# Side-chain requirements for a minibinder against ribosomal protein bS6

The site on the gammaproteobacterial small ribosomal subunit protein bS6 posed a problem of mixed chemistry. Its strands exposed aliphatic and aromatic side chains close to several arginines, with loops and helices at the margins. Covering nonpolar surface releases ordered water, whereas covering a charge without supplying a partner is costly, and a binder here had to contend with both.

The target sequence was: MRHYEIVFLVHPDQSEQVSGMIERYTASIEAGEGKVHRMEDWGRRQLAYPINKIHKAHYILMNVECSQDVLDELNSTFRYNDAVLRSLVVRRDEAITAESPIMKIENADKADKEARERRNAAKAKADEAKAADDAAKAAAKAAEAPAEDVVEAAKSEGEE

The starting minibinder, 78 residues long, was: GLKVEKIYVTSKEGIEAGKKVLKLIEKYEKEGNPSYTIFGILFLLNYFKKDDVIIESLDLSYDPEKKEIIITVTYEEN

A model of the two together, with the target as the first chain:
Amino acid sequence: MRHYEIVFLVHPDQSEQVSGMIERYTASIEAGEGKVHRMEDWGRRQLAYPINKIHKAHYILMNVECSQDVLDELNSTFRYNDAVLRSLVVRRDEAITAESPIMKIENADKADKEARERRNAAKAKADEAKAADDAAKAAAKAAEAPAEDVVEAAKSEGEE
Amino acid sequence: GLKVEKIYVTSKEGIEAGKKVLKLIEKYEKEGNPSYTIFGILFLLNYFKKDDVIIESLDLSYDPEKKEIIITVTYEEN
């Protein structure tokens, strides 16, 4: 038994097959008395270069402990399954169970993107409110031209 | 036996990406993360086109004099 880290790339139109693939590969590994120590589904990600005119793939990370015979069967499956665009196998010295840095970065980027989108939407809404208020004040109080304090119309970003 | 392949990345975009990968590897290696090499593996997927191999080791480096990223892969064909 040796430890392997496997990244395989699934055709994006075949993403629905991924759960079944994971079940079959896990069953094959366990039938050979191996174990799956980590399984991460990274979803569809942009490829750095096209494979068969495809620009995205569904990425799966697996850390397995298995015999060479089981690994050979798994590699044969990758080679002959048209849904698998690529696979890469790296030998490791130990089981790895902790969340990968890729999942950590993707979760952090998602959170940052969502936060920026909320801030941009809130700013746009505040700018619209200020413009409307400025226009109303100009129409109602044309006699006052001096620099007044900015109307306090901004509120929190609308979070619950 | 084992085979060794060296890949030289010379494009501006590839060098910038490789330098970022080297920084991420260093950061997570210092933090003791057992998966710190995953960034190298993902970078390798862009340049190493062999399937059905077992990678034994992966090294990534930057040569500032030649302005190139060097990927060294030691692998066994399955």

In the starting model, the binder's second helix lay across the target's sheet, and its second strand paired with the backbone of target V89 and R91. At each step, a script applied several swaps to the current lead, the best design up to that point. All structures and effects on binding were computed rather than measured, and may be in error.

## The central helix and the paired strand

The first step combined I38->L and N78->Q. Binder I38, in the second helix, had rested against target W42, L61 and P101, while the terminal N78 had hydrogen-bonded to target Q68 and D72. Predicted binding was stronger, and the variant became the current lead. In a shifted pose, L38 kept target W42 and L61 and exchanged P101 for E5 and I102, while Q78 retained only the bond to target Q68. Leucine, branching farther from the backbone, may have fitted better, although neither swap was tested alone.

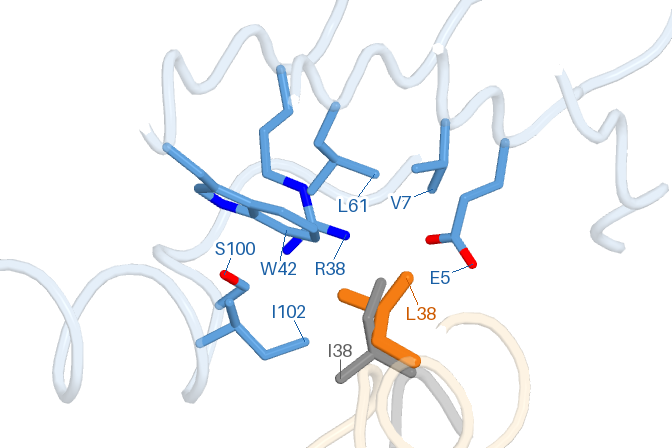
The I38->L swap among target E5, W42, L61 and I102, with the old side chain gray, the new one orange and target residues blue. The close-ups each come from a single predicted structure, whose polar contacts are dashed; some don't hold up in repeat predictions, and the text doesn't count them.

Next came L42->Y, L45->I and I55->Y. On the helix, L42 had touched target W42, Y59 and I102, and L45 target R86 and L88; on the paired strand, I55 had met target L88 and V90. The calculation strongly disfavored the set. Binder Y42 additionally reached target R45, and Y55 preserved the strand pairing, while I45 gained target V7 and L9 but lost a backbone hydrogen bond to R86. The tyrosines may have been too bulky, but the contacts did not clearly explain the loss.

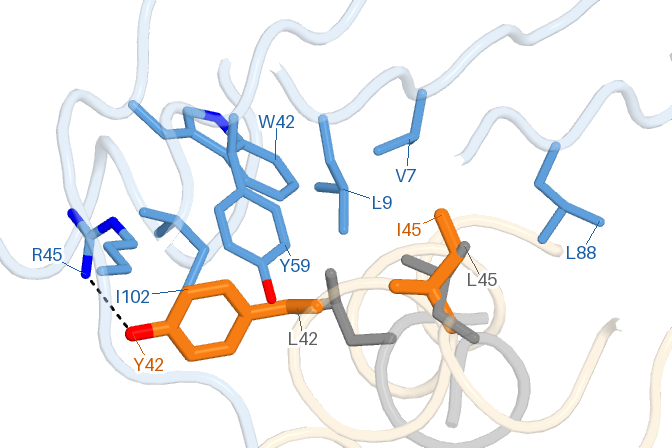
The L45->I and L42->Y swaps, with target V7, L9, W42, Y59 and L88.

The third step introduced G14->W, L44->W and D52->Q. The backbone of G14, in the first helix, had bonded to target Y49, L44 had touched target L88, and the loop residue D52 had formed a salt bridge with target R79. This variant was expected to be a much weaker binder. It could not be placed reliably on the target, possibly because the tryptophans lacked room.

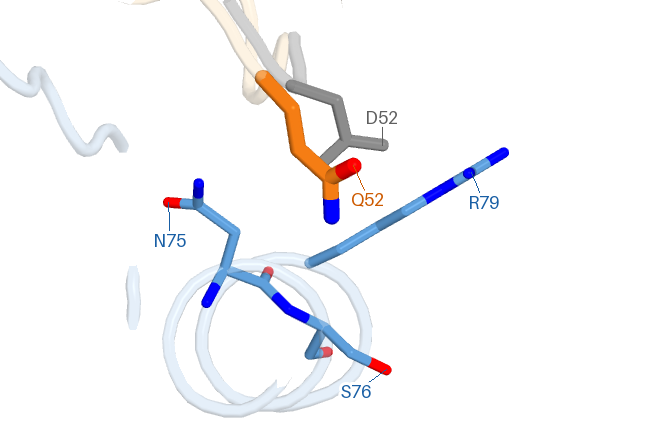
The D52->Q swap beside target N75, S76 and R79.

In the fourth step, E13->M and Y47->I replaced residues lying against target Y49, and L42->W replaced the leucine facing target W42, Y59 and I102. Predicted binding fell sharply. Binder I47 stayed on target Y49, but M13 had no lasting contact. The new tryptophan engaged only target Y59, and binder L38 lost target I102, suggesting that the indole did not fit the leucine's space.

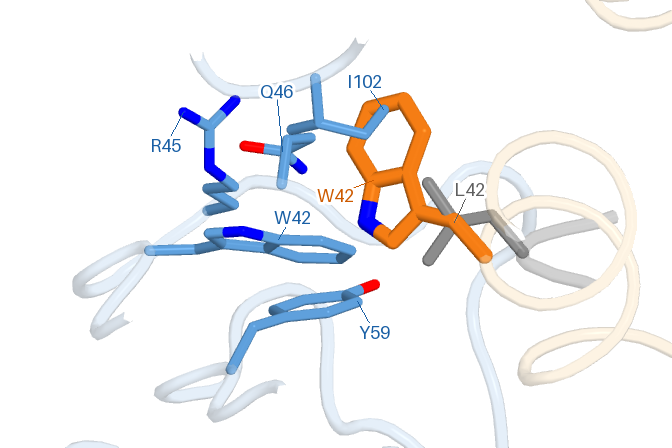
The binder's L42->W swap near the target's own W42, Y59 and I102.

The fifth step made L42->V, Y47->P and F48->A. Besides that same leucine and tyrosine, it removed a loop phenylalanine that had touched target L88 and bonded through its backbone to target R86. The combination was predicted to be highly deleterious, and no dependable pose emerged. Smaller side chains may have left gaps, and proline may have distorted the end of the helix.

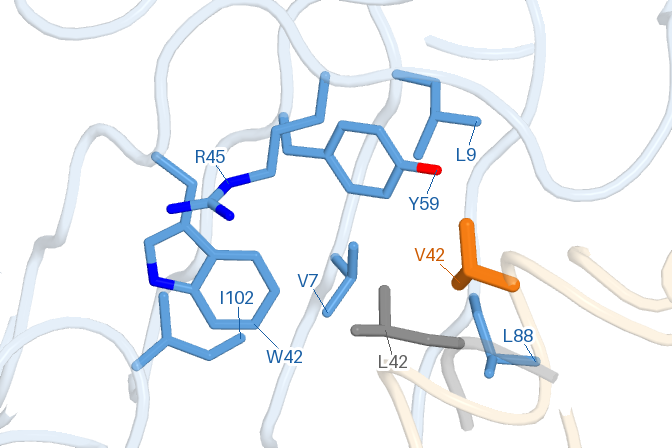
The L42->V swap, with target W42, Y59, L88 and I102.

The sixth step joined G14->L and Y28->W, at first-helix positions contacting target Y49 and P101 respectively, with L38->I, where leucine had touched target E5, W42, L61 and I102. A far weaker binder was predicted. Binder L14 met target A48 and W28 added target I105, but I38 lost target E5 and I102, and binder S35 lost its hydrogen bond to target R38. This was consistent with a preference for leucine at position 38, though the bulkier first helix could also have been responsible.

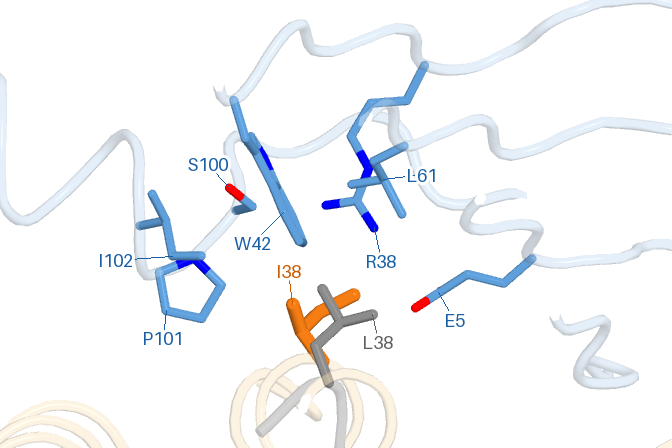
The L38->I swap among target E5, W42, L61 and I102.

## The helix ends and flanking loops

The seventh step paired N46->E with K50->M. Binder N46, late in the second helix, had leaned on target Y49, whereas K50 in the following loop had no persistent partner. The pair was heavily disfavored by the calculation. Yet E46 hydrogen-bonded to target Y59 and the backbone of A48, and M50 grazed target L88. These contacts offered no evident reason for the result.

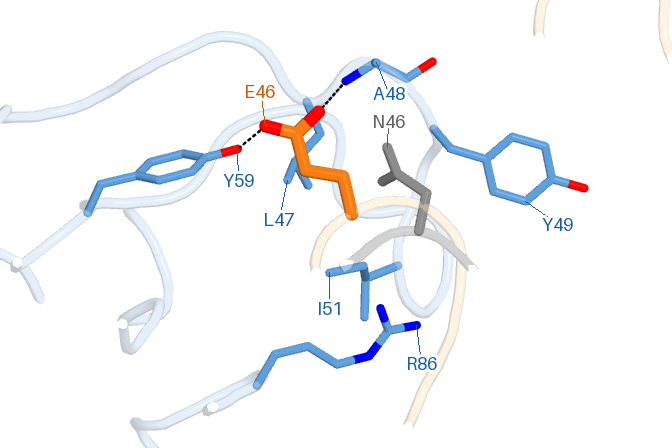
The N46->E swap beside target A48, Y49 and Y59.

The eighth step changed the same asparagine, as N46->W, and added K49->D at a loop lysine that had only brushed target R86. Predicted binding was much weaker. Binder W46 lay against target A48 and Y49, and D49 formed a salt bridge with target R86, but farther along the helix L38 lost target E5 and I102. Gains at the rim may have come at the expense of central packing.

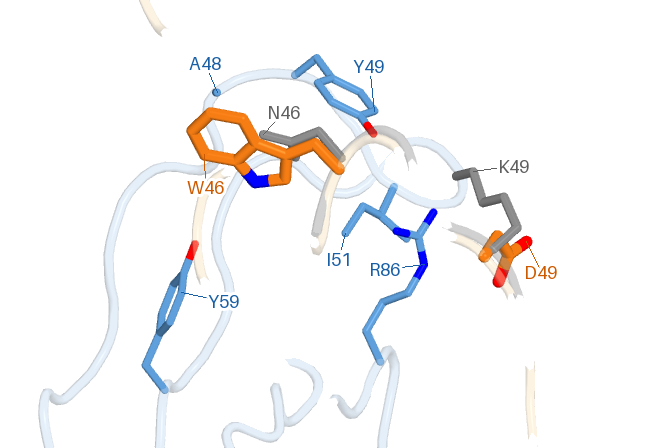
The N46->W and K49->D swaps, with target A48, Y49 and R86.

The ninth step comprised L45->E and D52->M, replacing the leucine on target R86 and L88 and the aspartate paired with target R79. These swaps were predicted to be strongly deleterious together. The binder shifted: E45 bridged to target R86 but left L88, and M52 settled against target D72 and N75. The new ion pair probably could not repay the lost nonpolar packing, which included that of binder L38 on target L61.

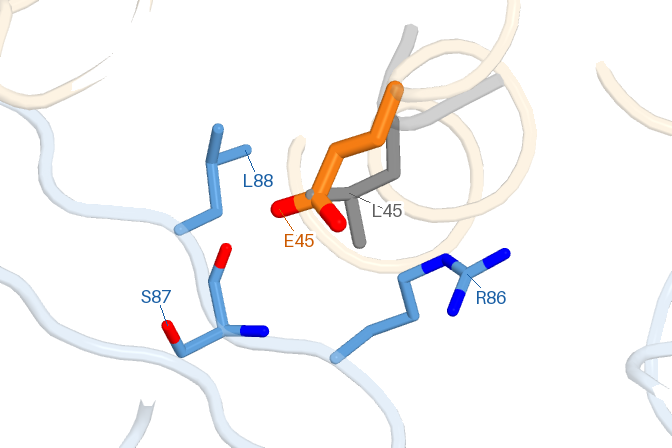
The L45->E swap near target R86, S87 and L88, with the old binder superposed on the new pose.

In the tenth step, L38->Y altered the residue seated on target W42 and L61, and F48->H altered one resting on target L88. The calculation disfavored the variant by a wide margin and gave no trustworthy pose. Tyrosine may have been too large, or histidine too polar, for the surface beneath.

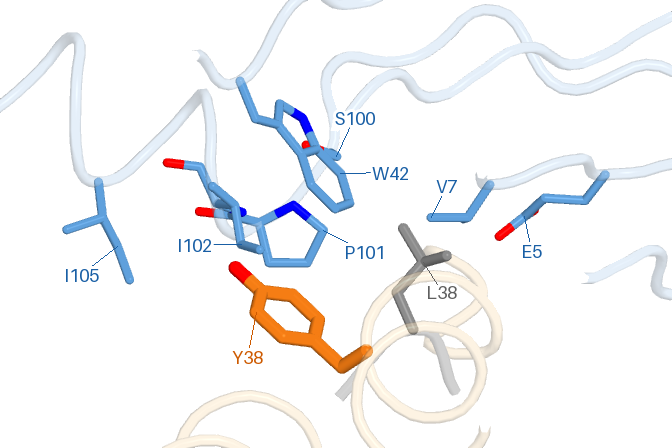
The L38->Y swap, with target E5, V7, W42 and I102.

The eleventh step involved only loops, with N33->E and K49->V. Binder N33 had touched target P101, and K49 had skimmed target R86. The product was expected to bind far more weakly. Binder E33 traded target P101 for a salt bridge with K104, V49 remained marginal, and binder Y47 lost target Y49. Lost ring contacts may have mattered, but hardly explained so large an effect.

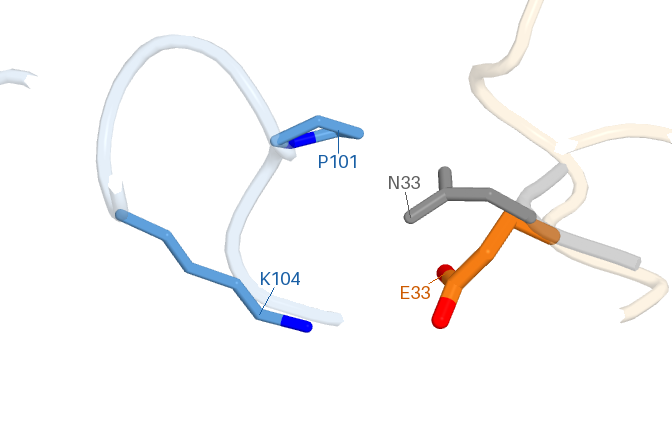
The N33->E swap beside target P101 and K104.

The twelfth step brought together L38->S, F48->E and D51->Q. Binder L38 had occupied the patch around target W42 and L61, F48 had covered target L88, and D51 had no stable contact. Computed binding weakened greatly. In the displaced pose, neither S38 nor E48 held on to the target, and Q51 only grazed target R79 and S87. Replacing hydrophobic anchors with polar groups was the likely cause.

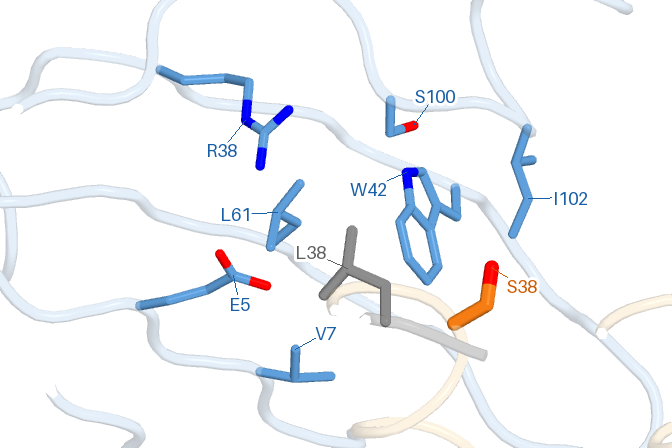
The L38->S swap among target E5, W42, L61 and I102.

## The sheet face and its rim

The thirteenth step applied N33->D, L42->M and Y47->V. Binder N33 had contacted target P101, L42 target W42, Y59 and I102, and Y47 target Y49. The set was predicted to be beneficial and was carried forward as the current lead. Unlike the earlier glutamate, D33 bridged to target K104 while retaining P101. Binder M42 and V47 kept their predecessors' partners, and binder V9, Y28 and I41 gained target Y49, I105 and V7 respectively. Flexible, unbranched methionine may have let the helix settle, but no single swap could be credited.

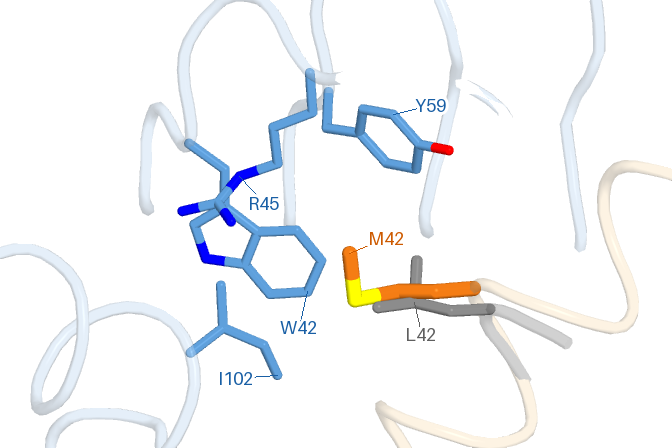
The L42->M swap against target W42, R45, Y59 and I102.

The fourteenth step tested N46->E with E56->D. In this lead, N46 had lain along target L47, A48 and Y49, and E56 on the paired strand had formed a salt bridge with target R91. The pair was predicted to be neutral and was not retained. Binder E46 added hydrogen bonds to target A48 and R86, while the shorter D56 scarcely reached target R91, so gain and loss may have cancelled. The large penalty in the seventh step thus perhaps reflected K50->M or the different background.

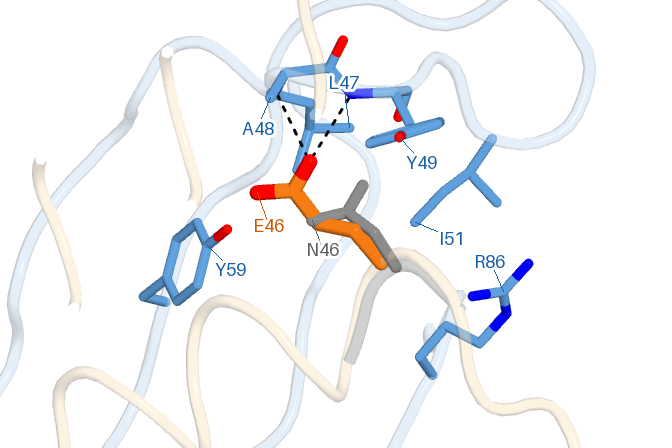
The N46->E swap, with target L47, A48, Y49 and R86.

The fifteenth step combined L45->F and D52->Q. The leucine had touched target V7, L9, R86, S87 and L88, and the aspartate had paired with target R79. Predicted binding was essentially unchanged, so the current lead stood. Binder F45 kept those neighbors and added target Y59. Binder Q52 gave up its salt bridge and lay on target N75, while binder D51 paired with target R86. Position 45 apparently had room for a nonpolar ring, and the bridge to target R79 seemed dispensable in this setting.

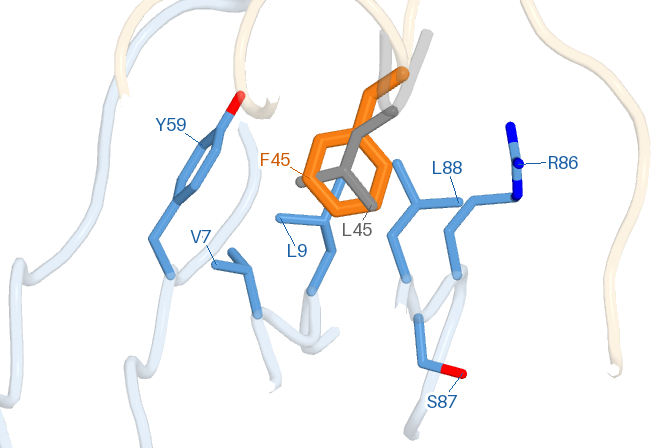
The L45->F swap among target V7, L9, Y59, R86 and L88.

The sixteenth step made M42->E and I55->E. The methionine had sat against target W42, Y59 and I102, and the isoleucine against target L88 and V90. The variant was expected to be a far weaker binder, and its position on the target was left uncertain. Placing carboxylates on these largely nonpolar patches would presumably have stripped them of water with little compensation.

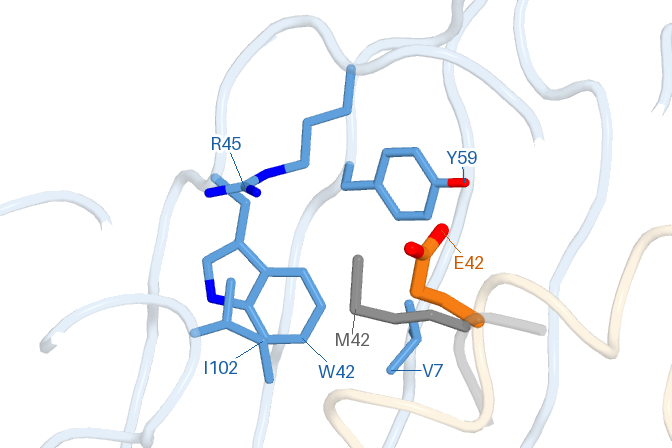
The M42->E swap near target W42, Y59 and I102, with the variant superposed on the earlier design's pose.

## The interface as a whole

The best design came from the thirteenth step and carried N33->D, I38->L, L42->M, Y47->V and N78->Q. Its predicted binding was much stronger than that of the starting design, and its interface was modelled with confidence.

Its sequence was: GLKVEKIYVTSKEGIEAGKKVLKLIEKYEKEGDPSYTLFGIMFLLNVFKKDDVIIESLDLSYDPEKKEIIITVTYEEQ

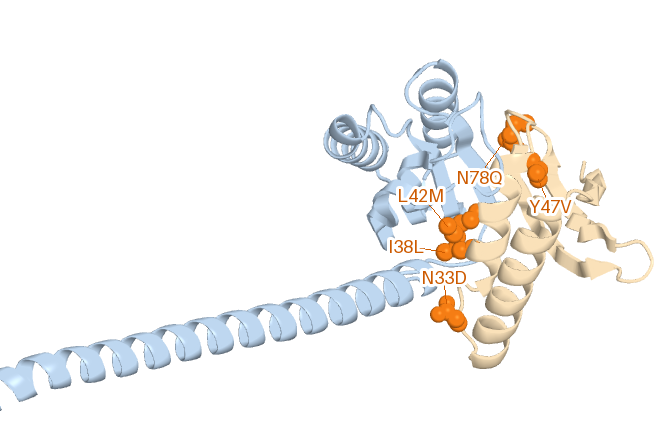
The final complex, with the target pale blue, the binder pale orange and side chains that differ from the start as orange spheres.

The predictions favored a nonpolar helix face closely matched to the target's sheet. This meant leucine at binder position 38, against target W42, L61 and I102; methionine at 42, against target W42, Y59 and I102; and leucine or phenylalanine at 45, over target V7, L9 and L88. Binder L44, F48 and I55 completed the cover of target L88, with I55 also pairing with the target's strand. At the rim, the favored design set binder D33, D52 and E56 opposite target K104, R79 and R91, although the last two bridges were each lost in a neutral step.

The calculation disfavored variants with charged or small polar residues at positions 38, 42, 45, 48 or 55, large aromatic rings at 38, 42 or 55, or bulky replacements for binder G14. Because swaps always came in groups, these preferences remained inferences. Across the series, the predictions favored preserving the fit of the hydrophobic center over adding hydrogen bonds or salt bridges at its expense.